# Side-chain substitutions in a nanobody against a DUF2835 protein

The target is a DUF2835 domain-containing protein from Gammaproteobacteria: MQHIIVDISITPEEWVKLYQGVARDVHARARDGRSVRFPARILSPFFLRDGIHGAFRISFDANGKFQTVDRL

The starting binder is a nanobody (VHH) of 118 residues: EVQLVESGGGLVQPGGSLRLSCTASGMIPDLNLMGWYRQAPGNQRELAATIFSFGSAVYADSVKGRFTISRDKNTVYLQMNSLKPEDTAVYYCHLLLFRRGQPVEEYWGQGTQVTVSS

The two are predicted to dock like this:
Amino acid sequence: MQHIIVDISITPEEWVKLYQGVARDVHARARDGRSVRFPARILSPFFLRDGIHGAFRISFDANGKFQTVDRL
Amino acid sequence: EVQLVESGGGLVQPGGSLRLSCTASGMIPDLNLMGWYRQAPGNQRELAATIFSFGSAVYADSVKGRFTISRDKNTVYLQMNSLKPEDTAVYYCHLLLFRRGQPVEEYWGQGTQVTVSS
């Protein structure tokens, strides 16, 4: 089990633009310096009127398969 | 169960207008996003316009200034003015439901044909 920590700030309007894209991916830089891409839907449980904001721990298996997401 | 009922559409001349409507029924949470995607033959489905339940709207660049999206509770309207042949497509009502702590739920309408032709 590996994880990354990303700081996310996505407005509702930015979410729409991400969600309309073919890949529907968020591009972010993890706190450890890695550039990461992951499906926007992973963060959808945290969507509020002001969008999605906060630090998130995203966990992956050894093959890079998404496991869980937690808000810190 | 959530259902979408679409109406509107049809055949118009270039420069004409049409108004689409879509009503969502069922258990609709206060935070949701409703609007239209469109698909022309041979193309990928693309956003036309969408509006949040709290009133914020987003438009594709290709329709800005010509299309206006509005809503009354769980019914949304798309006013399409100054229609062009390139607006010809099937327009699908699209609904996203945001339930706190749950994955987003996505629903699609059956689609309505809009044809802009001389």

All structures and binding outcomes here are computed, not measured. Residues are numbered sequentially along each chain, without an antibody numbering scheme.

The site combines helical target residues, including P12, E13, W15, V16, Y19, Q20 and S44, with loop residues such as R24, P45, F47 and L48. The binder's CDR1 and CDR2 loops cover target P12, V16, F47 and L48, while its framework residues Y37 and L47 meet target Q20. CDR3 lies against target W15, Y19 and F47, forms backbone hydrogen bonds to S44 and P45, and makes a salt bridge from its own E106 to target R24.

## Trial 1: V104->L

The binder is modified through V104->L, and its predicted affinity holds steady. In CDR3, valine touches target S44 and hydrogen-bonds to it through the backbone. Leucine, one carbon larger, keeps both interactions and also reaches target W15 and Y19. The added contact brings no clear advantage, so the starting design is retained.

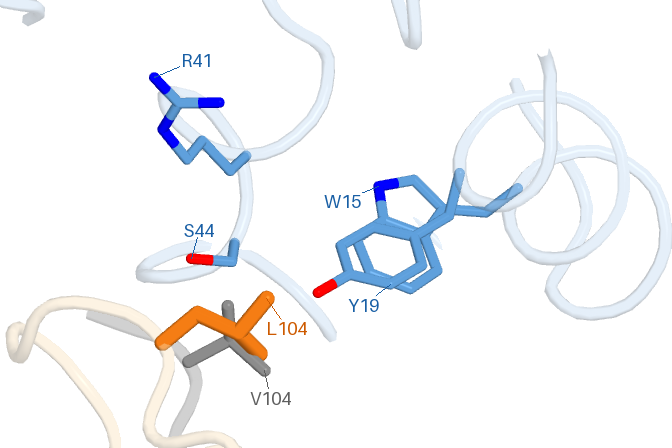
V104->L near target W15, Y19, R41 and S44, with the old side chain gray, the new one orange and target residues blue. Only one of the repeated predictions is pictured each time, with dashes for its possible hydrogen bonds; some don't hold up in repeat predictions, and the text doesn't count them.

## Trial 2: Q102->W + V104->K

The modelled interaction between the target and the Q102->W + V104->K variant suffers. Binder Q102, in CDR3, only grazes target S44 and P45, and neither new residue finds a lasting partner. The backbone bond to target S44 disappears, as do contacts with target E13 and Q20 elsewhere. A charged lysine may suit this partly aromatic surface poorly, but the tryptophan could also be responsible. Neither is kept.

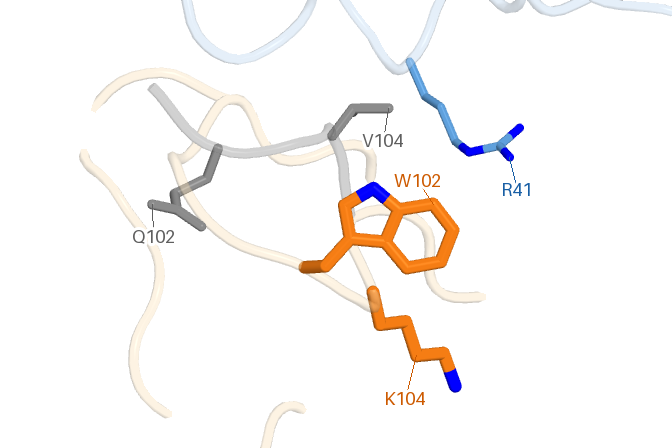
Q102->W + V104->K with target R41, the old binder laid onto the new pose.

## Trial 3: L31->Y + F98->E

With L31->Y + F98->E included, the binder is expected to fall far short of the best design so far. Originally, L31 in CDR1 rests on target F47 and L48, and F98 in CDR3 on target W15 and F47. The variant cannot be placed reliably on the target. Putting a carboxylate against aromatic rings is plausibly costly, although its effect cannot be separated from that of the bulkier tyrosine.

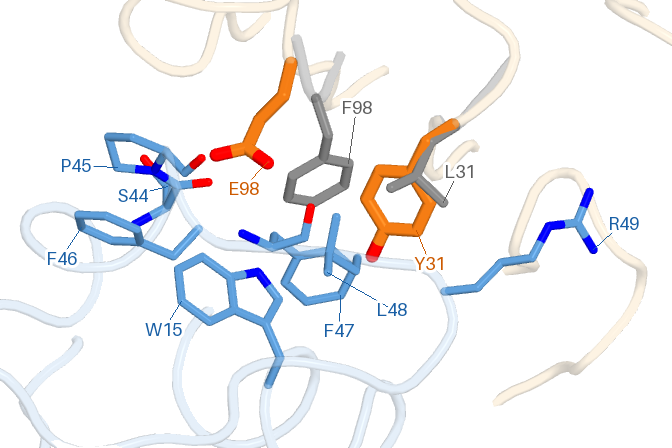
L31->Y + F98->E laid onto the earlier design's pose, near target W15, F47 and L48.

## Trial 4: F98->I + E106->I

According to the prediction, F98->I + E106->I makes the binder much worse at holding the target. The pair removes both the CDR3 ring that meets target W15 and F47 and the charge that pairs with target R24. Isoleucine supplies neither a flat aromatic face nor a charge, so either loss could matter. No dependable binding geometry emerges.

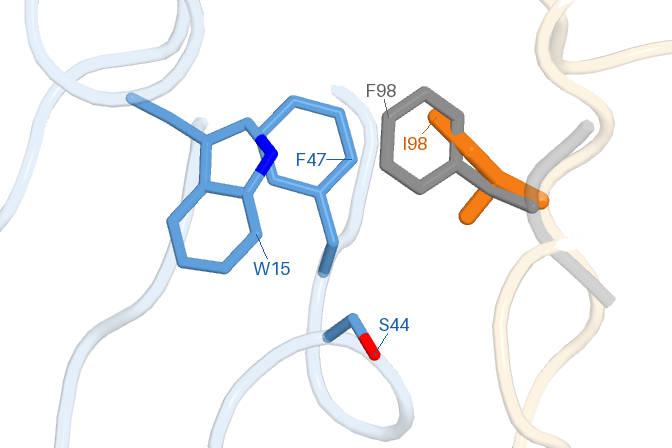
F98->I beside target W15, S44 and F47.

## Trial 5: F52->H + G101->Y

Against the target, the F52->H + G101->Y form is predicted to perform far worse than the best design so far. F52 in CDR2 covers target P12, V16 and F47, while G101 in CDR3 bonds backbone to backbone with target P45. Histidine is more polar than phenylalanine, and tyrosine restricts a backbone that glycine leaves flexible. Both explanations are tentative, because the variant's placement is uncertain.

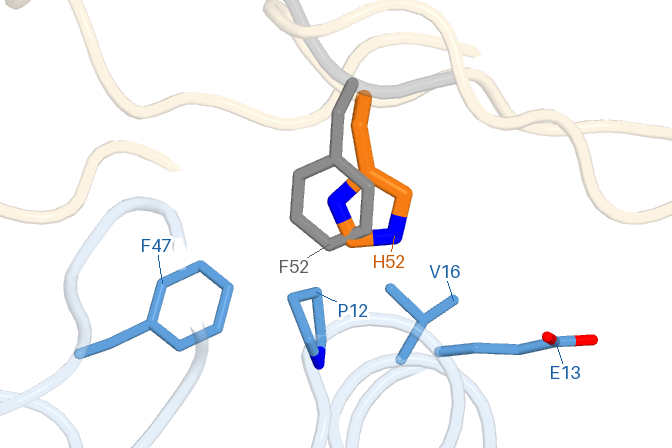
F52->H among target P12, E13, V16 and F47.

## Trial 6: Q102->R + V104->A

When the binder is modified through Q102->R + V104->A, its computed affinity stays about level. Arginine brushes target S44 and P45 much as glutamine does. Alanine gives up valine's packing against target S44 but retains the backbone hydrogen bond, suggesting that the valine side chain contributes little here. The starting design remains in place.

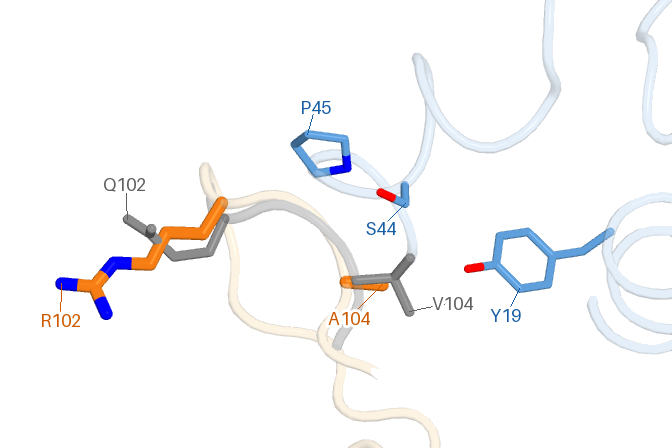
Q102->R + V104->A near target Y19, S44 and P45.

## Trial 7: P103->F

The predicted interaction between the target and the P103->F variant benefits. Proline at this CDR3 position makes only glancing contact with target S44 and P45. Phenylalanine settles against target R41, I42, P45 and F66, so its ring probably buries a largely nonpolar patch that proline leaves uncovered. The substitution is carried forward.

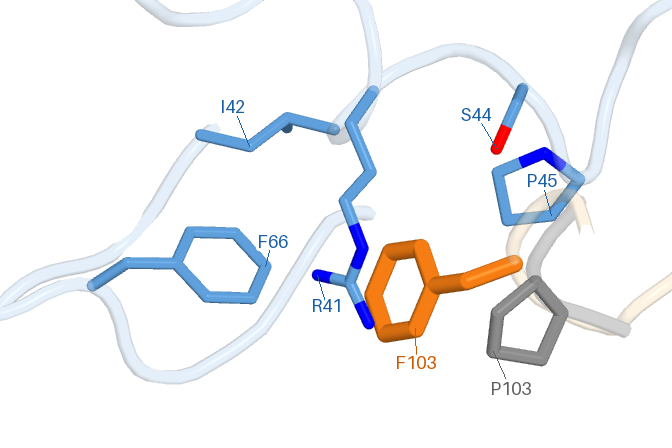
P103->F with target R41, I42, S44, P45 and F66.

## Trial 8: L96->F

With L96->F included, the binder is expected to underperform the best design so far by a wide margin. Leucine in CDR3 contacts target Y19, and phenylalanine adds W15. However, hydrogen bonds are lost from binder S56, G101 and E106 to target E13, P45 and Y19, respectively. The larger ring appears to gain local contact at the expense of the surrounding fit, and leucine stays.

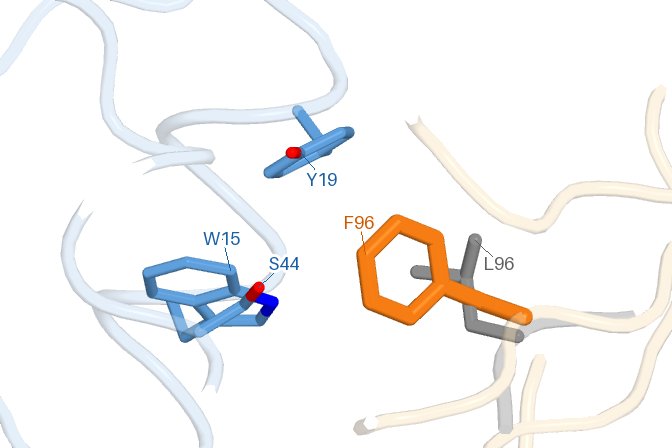
L96->F beside target W15, Y19 and S44.

## Trial 9: Q102->N

According to the prediction, Q102->N leaves the binder far less able to hold the target. Asparagine keeps the amide and shortens the side chain by one methylene, yet no reliable complex results. Glutamine only skims target S44 and P45, so the contacts do not explain this large effect.

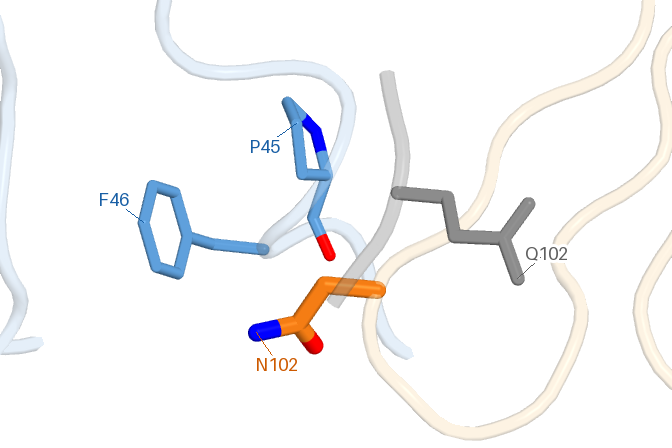
Q102->N near target P45 and F46.

## Trial 10: F52->L + L96->I

The F52->L + L96->I form performs far worse in the model than the best design so far. Binder L52 still meets target P12, V16 and F47, and binder I96 still meets target Y19. Elsewhere, binder V104 loses its packing against target S44, and binder E106 its hydrogen bond to target Y19. Shape may matter as much as hydrophobicity, since the pair removes a ring and moves a branch point.

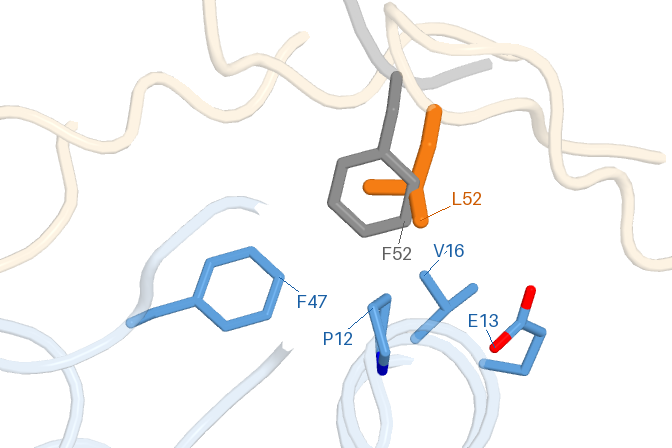
F52->L among target P12, E13, V16 and F47.

## Trial 11: L31->D

The binder is altered through L31->D, and its predicted affinity falls sharply. Leucine lies against the nonpolar target residues F47 and L48, whereas the aspartate variant has no trustworthy placement. The likely cause is the loss of hydrophobic contact, together with the cost of stripping water from a charged group.

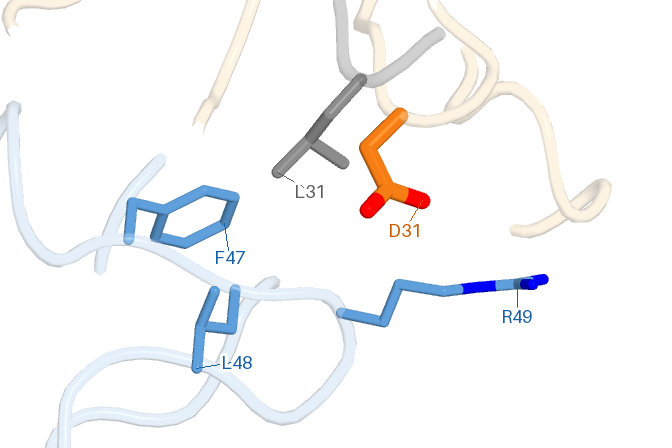
L31->D beside target F47, L48 and R49.

## Trial 12: L33->I + F52->Q

The computed interaction between the target and the L33->I + F52->Q variant suffers greatly. In CDR1, position 33 extends its contact from target V16 to Y19 and Q20. Binder Q52 keeps target V16 and hydrogen-bonds to Q20, but leaves P12 and F47. The binder shifts, separating its L31, F98 and G101 from target L48, F47 and P45, respectively. The new polar contacts seem a poor exchange for that hold on the target loop.

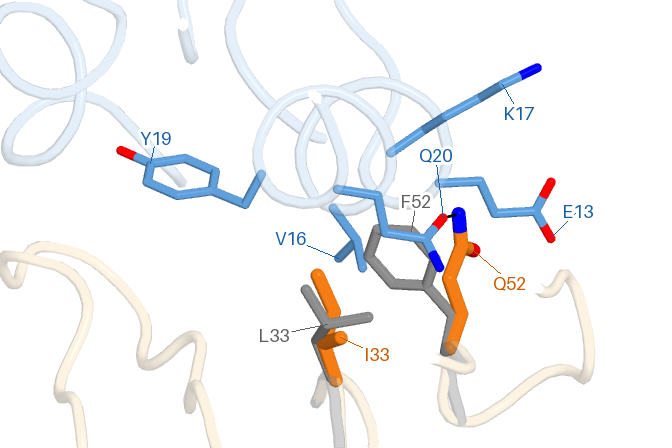
L33->I + F52->Q near target V16, Y19 and Q20, the old binder laid onto the new pose.

## Trial 13: V104->Y

With V104->Y included, the binder is expected to track the best design so far closely. Tyrosine preserves valine's interactions with target S44 and adds W15, Y19 and R41, while binder H94 gains a hydrogen bond to target Y19. The contacts do not reveal why this broader interface brings no gain. The design carrying only P103->F is retained.

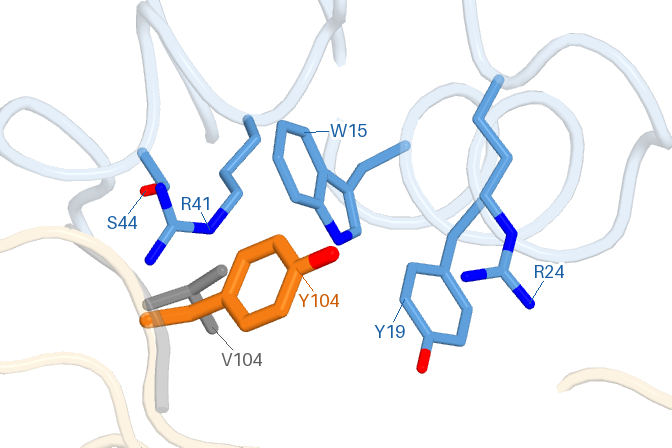
V104->Y with target W15, Y19, R24, R41 and S44.

## Trial 14: V104->L

According to the prediction, V104->L, now alongside binder F103, makes the binder better at holding the target. Leucine again adds target W15 and Y19 to the S44 interactions, although binder E106 loses its hydrogen bond to target Y19. The same substitution is neutral in trial 1, so the neighboring phenylalanine may position CDR3 to make better use of leucine. Both are carried forward.

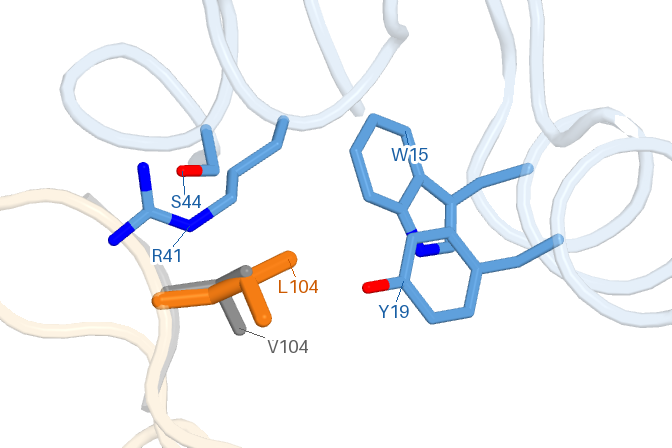
V104->L beside target W15, Y19, R41 and S44.

## Trial 15: V58->Y + Q102->F

Against the target, the V58->Y + Q102->F form is predicted to do much worse than the best design so far. In CDR2, tyrosine adds target K17 to valine's contacts with E13 and V16. Binder position 102 moves from grazing target S44 and P45 to resting on I42, F66 and V69. Meanwhile, binder L31, L33 and Y37 lose target L48, V16 and Q20, respectively. Accommodating the new rings may draw the binder away from these established contacts.

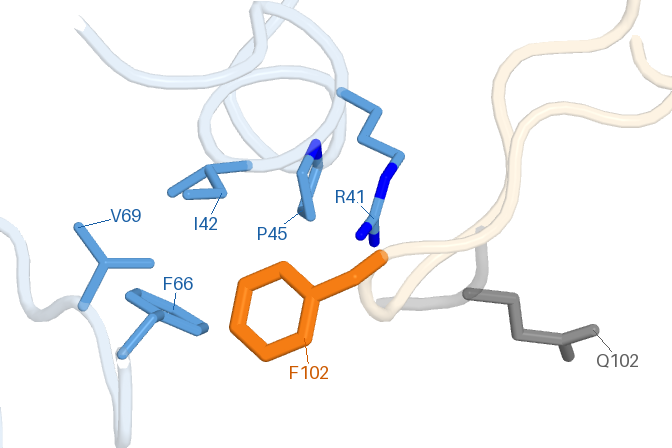
Q102->F near target I42, F66 and V69, the old binder laid onto the new pose.

## Trial 16: P29->A + S56->F

The binder is modified through P29->A + S56->F, and its predicted affinity rises. Position 29 in CDR1 has no lasting target contact before or after. In CDR2, phenylalanine replaces serine's hydrogen bond to target E13 with packing against the same residue. The ring may cover glutamate's nonpolar stem, or alanine may relax CDR1, and this trial cannot distinguish the two. Both substitutions are kept.

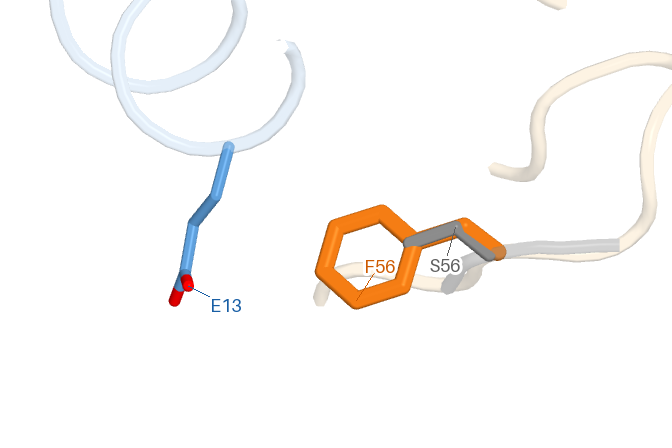
S56->F beside target E13.

## Trial 17: L104->W

The modelled interaction between the target and the L104->W variant suffers heavily. Tryptophan keeps leucine's interactions with target W15, Y19 and S44 and adds R41, while binder H94 and L96 gain contacts nearby. However, binder F103 loses target F66, and binder Y37 loses target Q20. The indole may be too bulky to fit without displacing other parts of the interface, and leucine is retained.

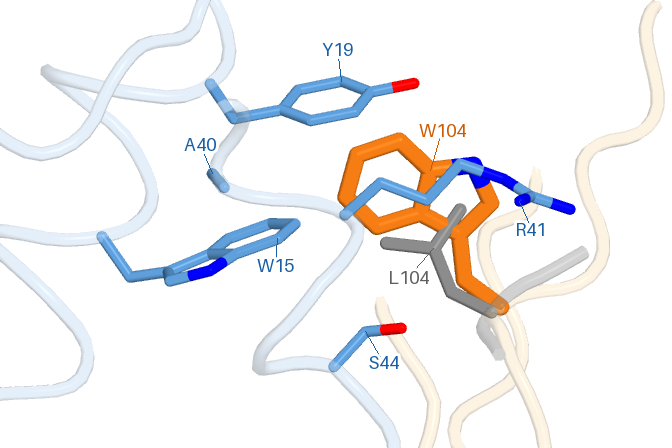
L104->W with target W15, Y19, A40, R41 and S44.

## The design with P29->A + S56->F + P103->F + V104->L

The best design overall has this sequence: EVQLVESGGGLVQPGGSLRLSCTASGMIADLNLMGWYRQAPGNQRELAATIFSFGFAVYADSVKGRFTISRDKNTVYLQMNSLKPEDTAVYYCHLLLFRRGQFLEEYWGQGTQVTVSS

It is predicted to bind far better than the starting nanobody, and its interface is modelled with confidence.

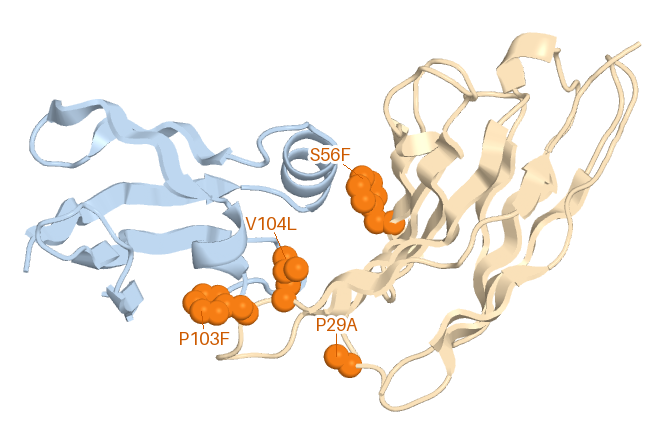
The whole final complex, with the target pale blue, the binder pale orange and the side chains that differ from the start as orange spheres.

## What this target wants from a binder

The predictions favor a closely fitted hydrophobic face. Binder L31 covers target F47 and L48, and binder L96 meets target Y19. The binder's aromatic F52 and F98 together span target P12, W15, V16 and F47, although each is changed only in paired substitutions. Backbone hydrogen bonds from binder positions 101 and 104, and the salt bridge from binder E106 to target R24, accompany this packing.

The clearest predicted gains come from phenylalanine at binder position 103, facing target I42 and F66, and then from a medium-sized leucine at 104. Phenylalanine at binder position 56 is favored together with alanine at 29.

On the binder, the predictions argue against a negative charge at 31, phenylalanine at 96, asparagine at 102 and tryptophan at 104, and against combinations that remove the rings at 52 or 98. A larger side chain often touches more of the target, but it is favored only when the rest of the interface stays largely in place.